A tryptophan on a loop of the target, directly after a phenylalanine, gave this site its distinctive aromatic patch. The target was an SMI1/KNR4 family protein from Actinomycetes, and the starting design was an 82-residue minibinder. All structures and outcomes described here were computed, and none was measured in an experiment.

Target sequence: MELRPELLPPVVAAERLDELGREIDRIAGLGGAEAREAVAAFKEATGHDYEEFREYWGSESREEAALRAAWPRHPRVPDVTRAELVEIVQRIMTSPSPDQDWYLLVLESNTSHPAVTDLIFWPPPELESASAEEIADAILCHRPIPL

Starting design: SLFARLGLEVRYDPERGAIIISSPEVAEYVAGFIRSKSDRIEYREEDGRPVAVIFLKPDVTDEELDRIKYQLPKIILRLLNQ

Predicted starting complex, target first:
Amino acid sequence: MELRPELLPPVVAAERLDELGREIDRIAGLGGAEAREAVAAFKEATGHDYEEFREYWGSESREEAALRAAWPRHPRVPDVTRAELVEIVQRIMTSPSPDQDWYLLVLESNTSHPAVTDLIFWPPPELESASAEEIADAILCHRPIPL
Amino acid sequence: SLFARLGLEVRYDPERGAIIISSPEVAEYVAGFIRSKSDRIEYREEDGRPVAVIFLKPDVTDEELDRIKYQLPKIILRLLNQ
Repeated sequence: MELRPELLPPVVAAERLDELGREIDRIAGLGGAEAREAVAAFKEATGHDYEEFREYWGSESREEAALRAAWPRHPRVPDVTRAELVEIVQRIMTSPSPDQDWYLLVLESNTSHPAVTDLIFWPPPELESASAEEIADAILCHRPIPL
Repeated sequence: SLFARLGLEVRYDPERGAIIISSPEVAEYVAGFIRSKSDRIEYREEDGRPVAVIFLKPDVTDEELDRIKYQLPKIILRLLNQ
């Protein structure tokens, strides 16, 4: 299935990625008021909290971090259909990083399920062997329980 | 689960505050990345199968746990070239 352009990973210019990667590294070396100012400017420029880019976990390369910083923090897309949701889940299950990371971000930003990525990576027993279609249906059937 | 397709069990046990992985090699790799948040690794047998149990530090917050649960699948898939 083809997806609308808004649901596809954005194309980001190499110069922008290089700029963001250098800025991520530069901020890591700052302290005090200069660090606070740079973190605030980073948030203003990218929409991301700089804390999301500290390298304590080592889960992504410098280039992948720069790409993630270039993405919208919350890529909300109107009227995502069930068929589109199924395709997004399928791409999460079959794509390597960085495409997998983009589709996870889209999934999180366009569904109301509080732990939607858990249905894929940490599923309950009934979804252990679920297809992308079954996972998408579980997402769509989720209802917040009124208190 | 995605990991089951790769022959790997990965789960979180909230009662023990521990991540259970059916591969000691994957568990040691993962523990290296979450070292600041883990207490120890114990190698045990569950249902006749060897598992590694990564105990998280007791001061790990709910937010930190959510980040661990988000990052660990990516770390493991990188190791497995997925």

That tryptophan, target W122, lay against binder V10 and Y12 from the first strand and K69 and P73 from the third helix. Its neighbour, target F121, met binder L2 and P73. A second target tryptophan, W57, was covered by binder F33, I34 and I68. Around these patches, binder K69, K74 and R78 formed salt bridges with target D118, D101 and E64, respectively. Each candidate was a binder mutation made on the working design, meaning the best design up to that point, and was compared with it.

Y70Q, in the third helix, was predicted to be neutral. The tyrosine had only grazed target E108, and the glutamine found no lasting partner. The binder's first helix gained contacts with target M93, I120 and F121, but these brought no clear advantage, and Y70 stayed.

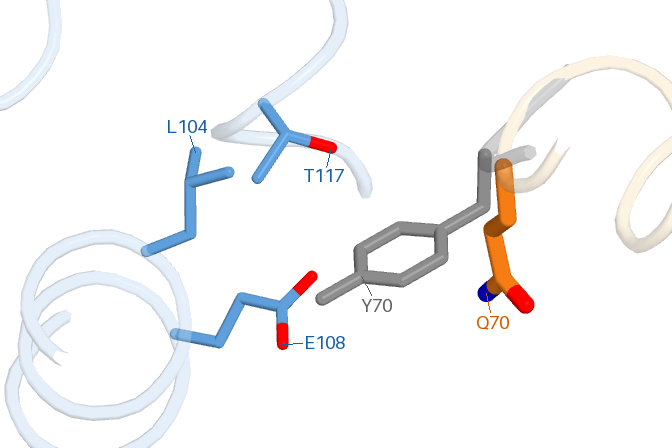
Y70Q is shown with the old side chain in gray, the new one in orange, and target L104, E108 and T117 in blue. Each close-up shows one of several predicted models, with close polar atoms joined by dashes; only those that persist from model to model count as bonds in the text.

With R67E, also in the third helix, computed binding went up. The arginine had made no persistent target contact, whereas the glutamate lay against target W57 and hydrogen-bonded to it. Binder I75 also reached W57 and binder L77 met target F121, although the salt bridge from binder K74 to target D101 was lost. A carboxylate can accept a hydrogen bond from an indole, but removing the long, positive arginine may have mattered as much. R67E entered the working design.

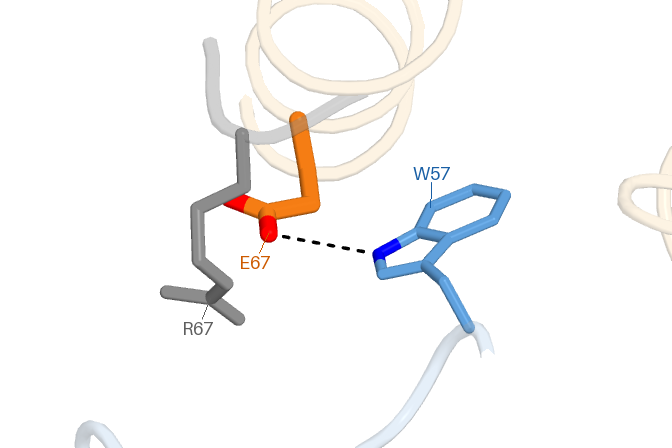
R67E is shown beside target W57.

L77F, further along that helix, was predicted to diminish binding sharply. The phenylalanine rested on target F121, as the leucine had. Elsewhere, binder L72 gained a contact with target W122 and binder I75 lost its contact with target W57. These small shifts did not explain so large a drop, and the candidate was set aside.

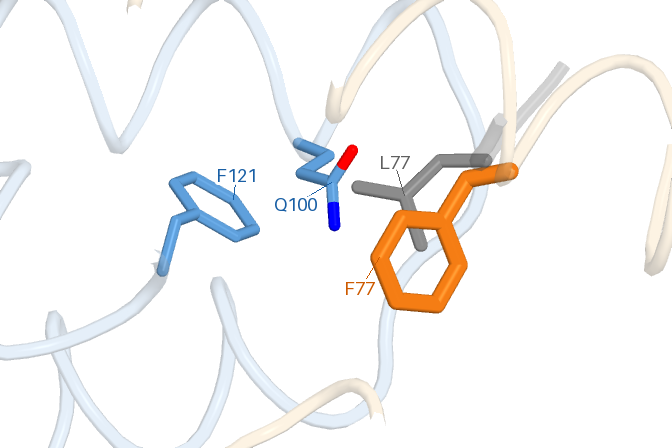
L77F is drawn with target Q100 and F121.

At the binder's N-terminus, S1N was predicted to be deleterious. Both residues made a backbone-to-backbone hydrogen bond with target E128, but only the serine sat against target P123. A new contact between binder K74 and target L104 did not compensate. The smaller side chain probably fitted better beside the target loop, and S1 was retained.

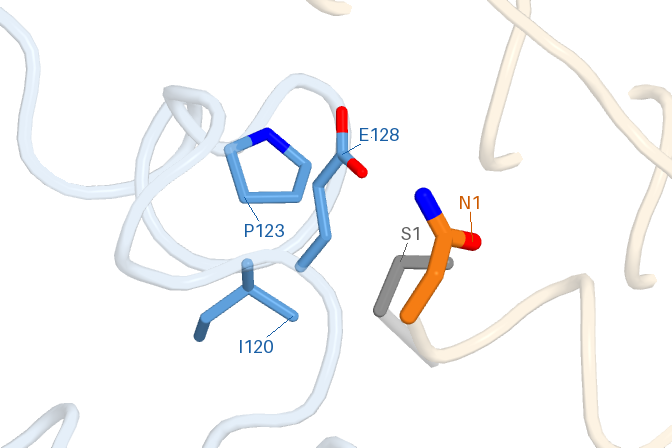
S1N appears with target I120, P123 and E128.

L77E sent computed binding down steeply. The leucine had lain against target F121, and with glutamate there the binder could not be placed reliably on the target. A plausible cause was the cost of stripping water from a charged group next to a nonpolar ring. The working design was unchanged.

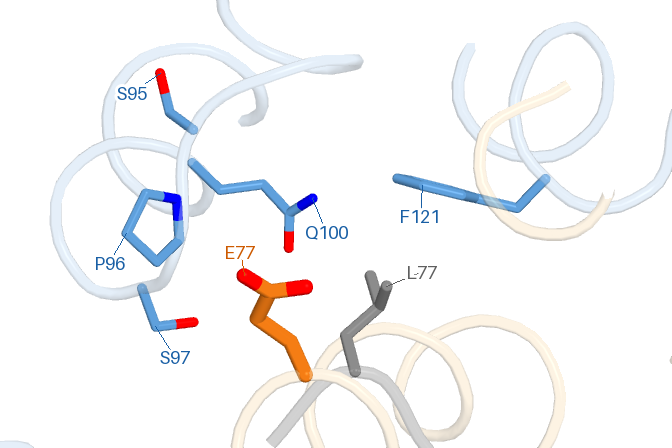
L77E is shown among target S95, P96, S97, Q100 and F121.

In the first helix, F3Y was predicted to be strongly deleterious. The phenylalanine had only brushed target F121, yet adding a hydroxyl left the complex without a dependable predicted arrangement. Such a light contact could not account for the result, though the hydroxyl may have disturbed the binder's own packing. F3 was kept.

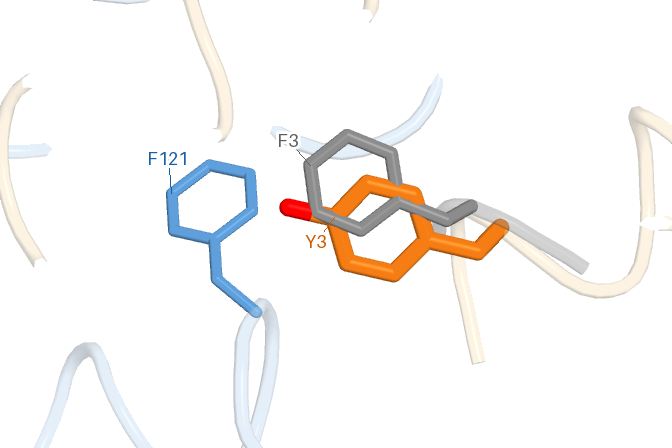
F3Y is drawn next to target F121.

V10L, in the first strand, was predicted to boost binding. Valine and leucine both contacted target W122, and binder K74 now also leaned on target F121. Leucine reaches one carbon further, which may have let it fit more snugly against the indole without much added bulk. The working design became R67E+V10L.

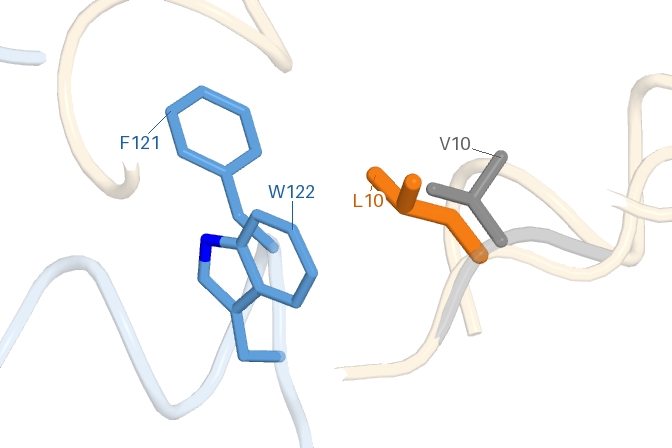
V10L is shown with target F121 and W122.

Computed binding fell a long way with L2W, in the first helix. The leucine had nestled among target M93, I120 and F121. The tryptophan kept M93 and I120, made a backbone hydrogen bond with the latter and reached target I135, but it lost F121. Binder K74 also left F121, and binder R5 left target M93. The large ring seemed to have shifted the binder away from the aromatic patch, and the mutation was dropped.

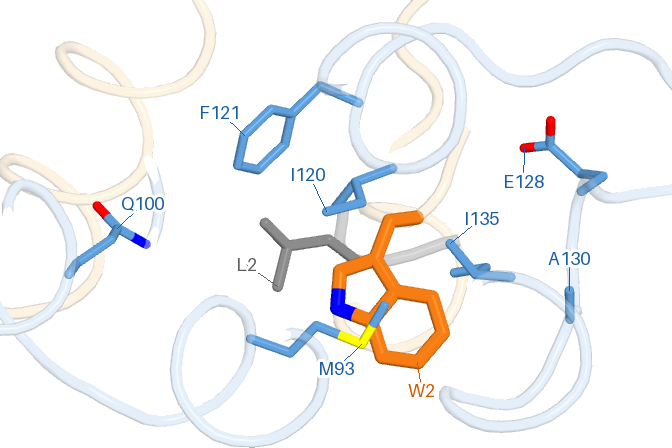
L2W appears with target M93, Q100, I120, F121, E128, A130 and I135.

L10W was predicted to diminish binding severely. Where the leucine had rested on target W122, the tryptophan gave no trustworthy model of the complex. Taken with valine and leucine, this suggested a space of limited size that leucine filled and an indole overfilled. L10 remained.

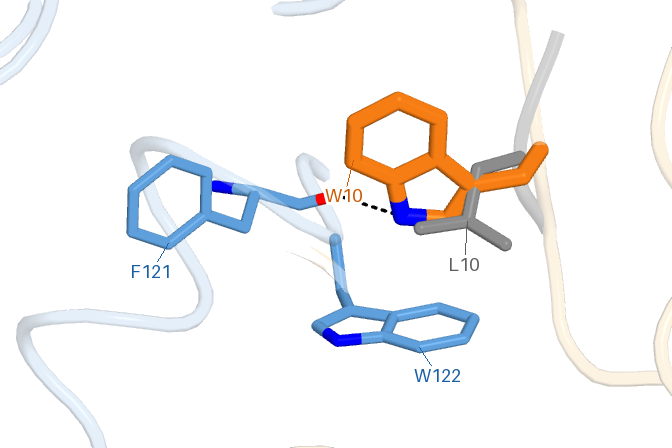
L10W is drawn beside target F121 and W122.

V26S, in the second helix, was predicted to be highly deleterious. Neither residue held a contact with the target, but binder F3 came away from target F121 and binder F33 from target S59. The effect was presumably indirect: replacing a nonpolar side chain with a small polar one can loosen the fold that positions the interface residues. The valine stayed.

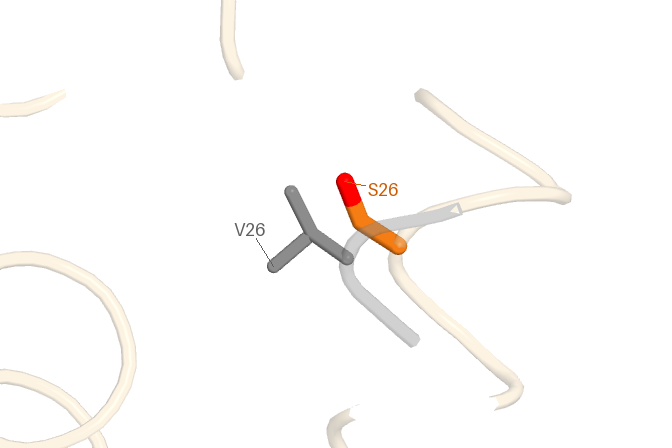
V26S is shown with no target residue near enough to be drawn.

L77F, now made on R67E+V10L, raised computed binding. The leucine had contacted target Q100 and F121, while the phenylalanine lay along target M93, T94, S95 and P96, where methionine and proline offered good surfaces for an aromatic ring. Binder R78 gained a hydrogen bond to the backbone of target S59, and binder F3 lost its contact with F121.

The earlier L77F candidate, whose ring had stayed on target F121, differed from this one only in having valine at binder position 10. Leucine there may have adjusted how the binder sat, letting the ring reach a different surface. The working design became R67E+V10L+L77F.

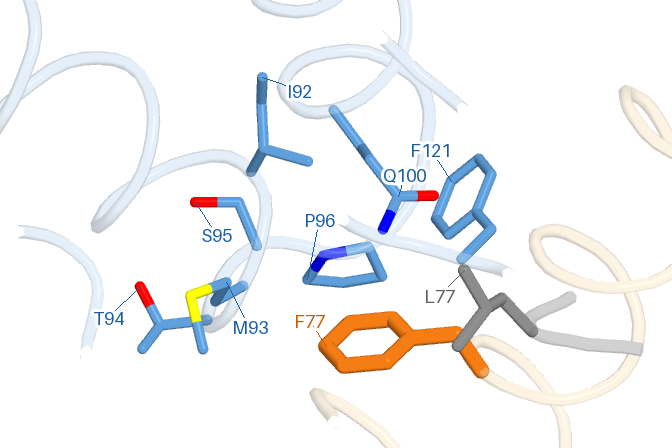
L77F is shown with target I92, M93, T94, S95, P96, Q100 and F121.

Y12L, in the first strand, left computed binding about where it was. Leucine contacted target W122 just as tyrosine had, which suggested that nonpolar surface mattered here more than the ring or its hydroxyl. With no clear gain, Y12 was retained.

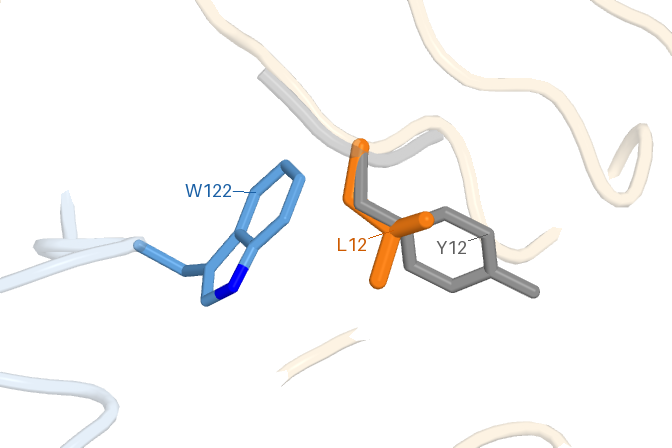
Y12L appears beside target W122.

In the third helix, Q71E was predicted to be neutral. The two side chains are close in shape, and both lay against target W57. Hydrogen bonds appeared from binder E67 to W57 and from binder Y70 to target E108, perhaps worth little because surface groups can bond to water instead. The mutation was not carried forward.

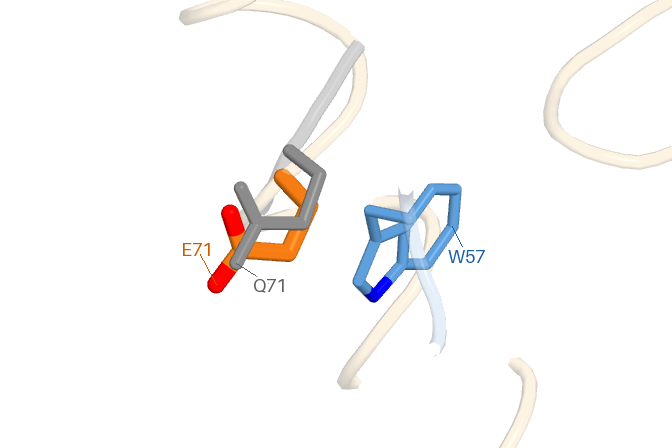
Q71E is drawn with target W57.

R78K, late in the third helix, made no appreciable difference to computed binding. Lysine reproduced both the arginine's salt bridge with target E64 and its hydrogen bond to the backbone of target S59. Either long, positive side chain apparently served, and the working design kept R78.

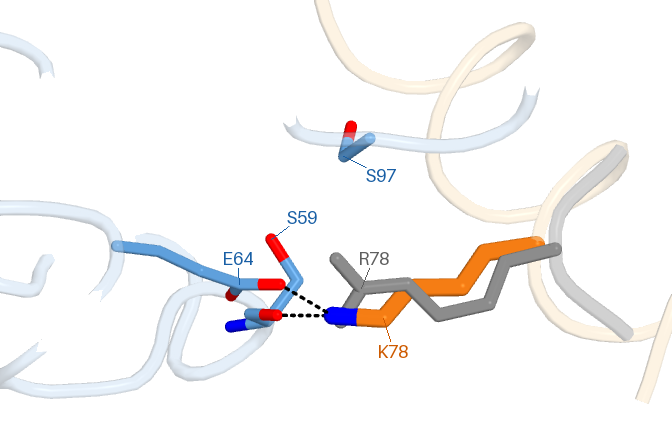
R78K is shown with target S59, E64 and S97.

F77S was predicted to diminish binding greatly. The ring's contacts along target M93 to P96 disappeared, leaving a serine that only skimmed target Q100, and binder K74 lost its contact with target F121. Like the glutamate tried earlier, serine pointed to a need for substantial nonpolar surface at this position. F77 stayed.

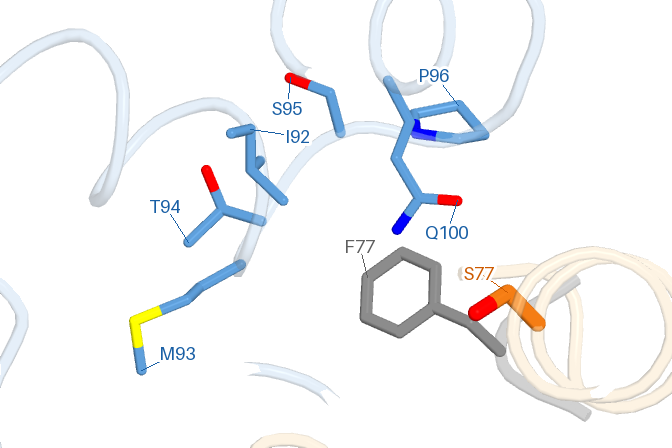
F77S appears among target I92, M93, T94, S95, P96 and Q100.

With S1K, computed binding went down. The backbone hydrogen bond to target E128 survived, but the lysine lay against target M93 and S129 instead of P123 and E128. Both larger replacements for the serine had thus given up P123, supporting the idea that a small residue fitted this spot best. The candidate was discarded.

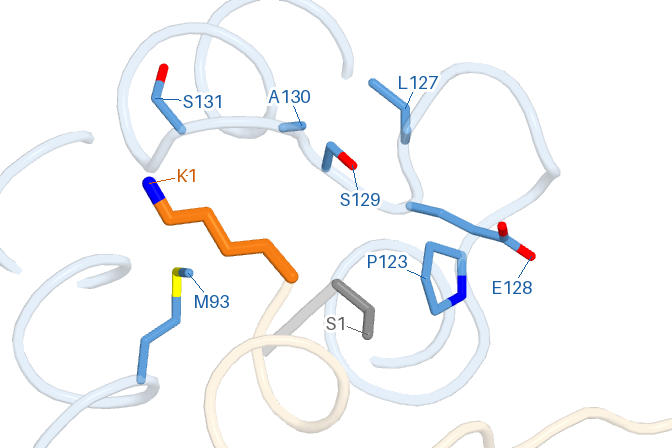
S1K is drawn with target M93, P123, L127, E128, S129, A130 and S131.

E67S was predicted to be neutral. In the working design the glutamate rested on target W57 without a steady hydrogen bond, and the serine scarcely reached that ring. Since losing the contact cost so little, the earlier predicted benefit of R67E may have come largely from removing arginine. E67 was left in place.

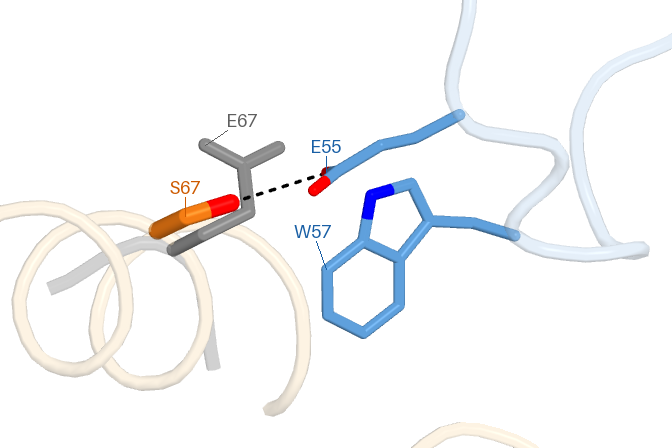
E67S is shown near target E55 and W57.

F33S, in the second helix, lowered computed binding. The phenylalanine had spanned target W57, G58 and S59, whereas the serine maintained no target contact. A broad ring can cover both an indole and the exposed backbone around a glycine, and losing that cover was the likely cost. F33 was kept.

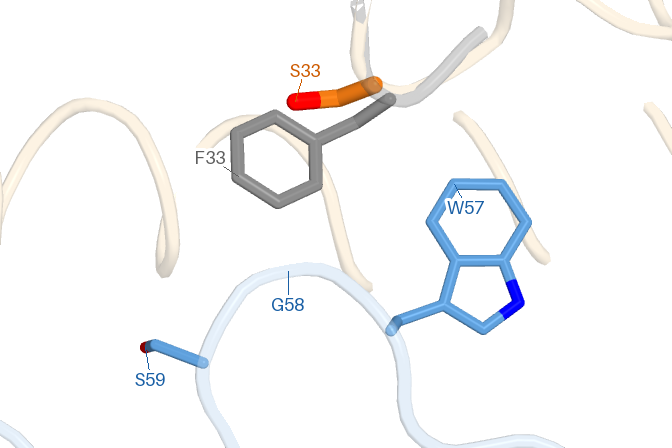
F33S appears with target W57, G58 and S59.

The best design overall was R67E+V10L+L77F. Its computed binding was far better than that of the starting design, and its interface was predicted with confidence.

Final design: SLFARLGLELRYDPERGAIIISSPEVAEYVAGFIRSKSDRIEYREEDGRPVAVIFLKPDVTDEELDEIKYQLPKIIFRLLNQ

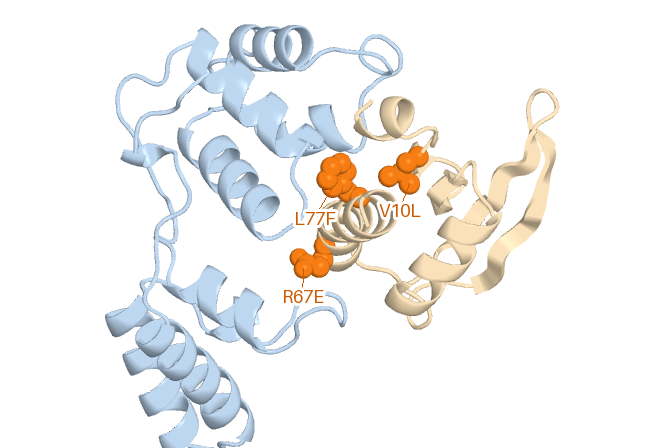
The whole final complex is shown with the target in pale blue, the binder in pale orange, and the side chains changed by R67E+V10L+L77F as orange spheres.

Taken together, the predictions favored a binder that covered both aromatic patches of this target with nonpolar side chains of well-matched size. At target F121 and W122, that meant leucine at binder positions 2 and 10, with either tyrosine or leucine at 12. At target W57, it meant phenylalanine at binder position 33, accompanied by binder I34, I68 and I75, which were never varied. Phenylalanine at binder position 77 extended the interface over target M93 to P96, but was favored only with leucine at position 10.

Among the polar positions, the predictions favored a small serine at binder position 1 beside target P123 and E128, and accepted arginine or lysine at 78 opposite target E64. Binder K69 and K74 paired with target D118 and D101 in the final model, although they, like binder P73 on the central aromatic pair, went untested. There was latitude for glutamate or serine at binder position 67, tyrosine or glutamine at 70, and glutamine or glutamate at 71.

In the binder, the predictions argued against tryptophan at 2 or 10, asparagine or lysine at 1, arginine at 67, serine at 33, and glutamate or serine at 77. They also favored preserving binder F3 and V26, where more polar replacements sharply reduced computed binding even though those residues had little or no contact with the target.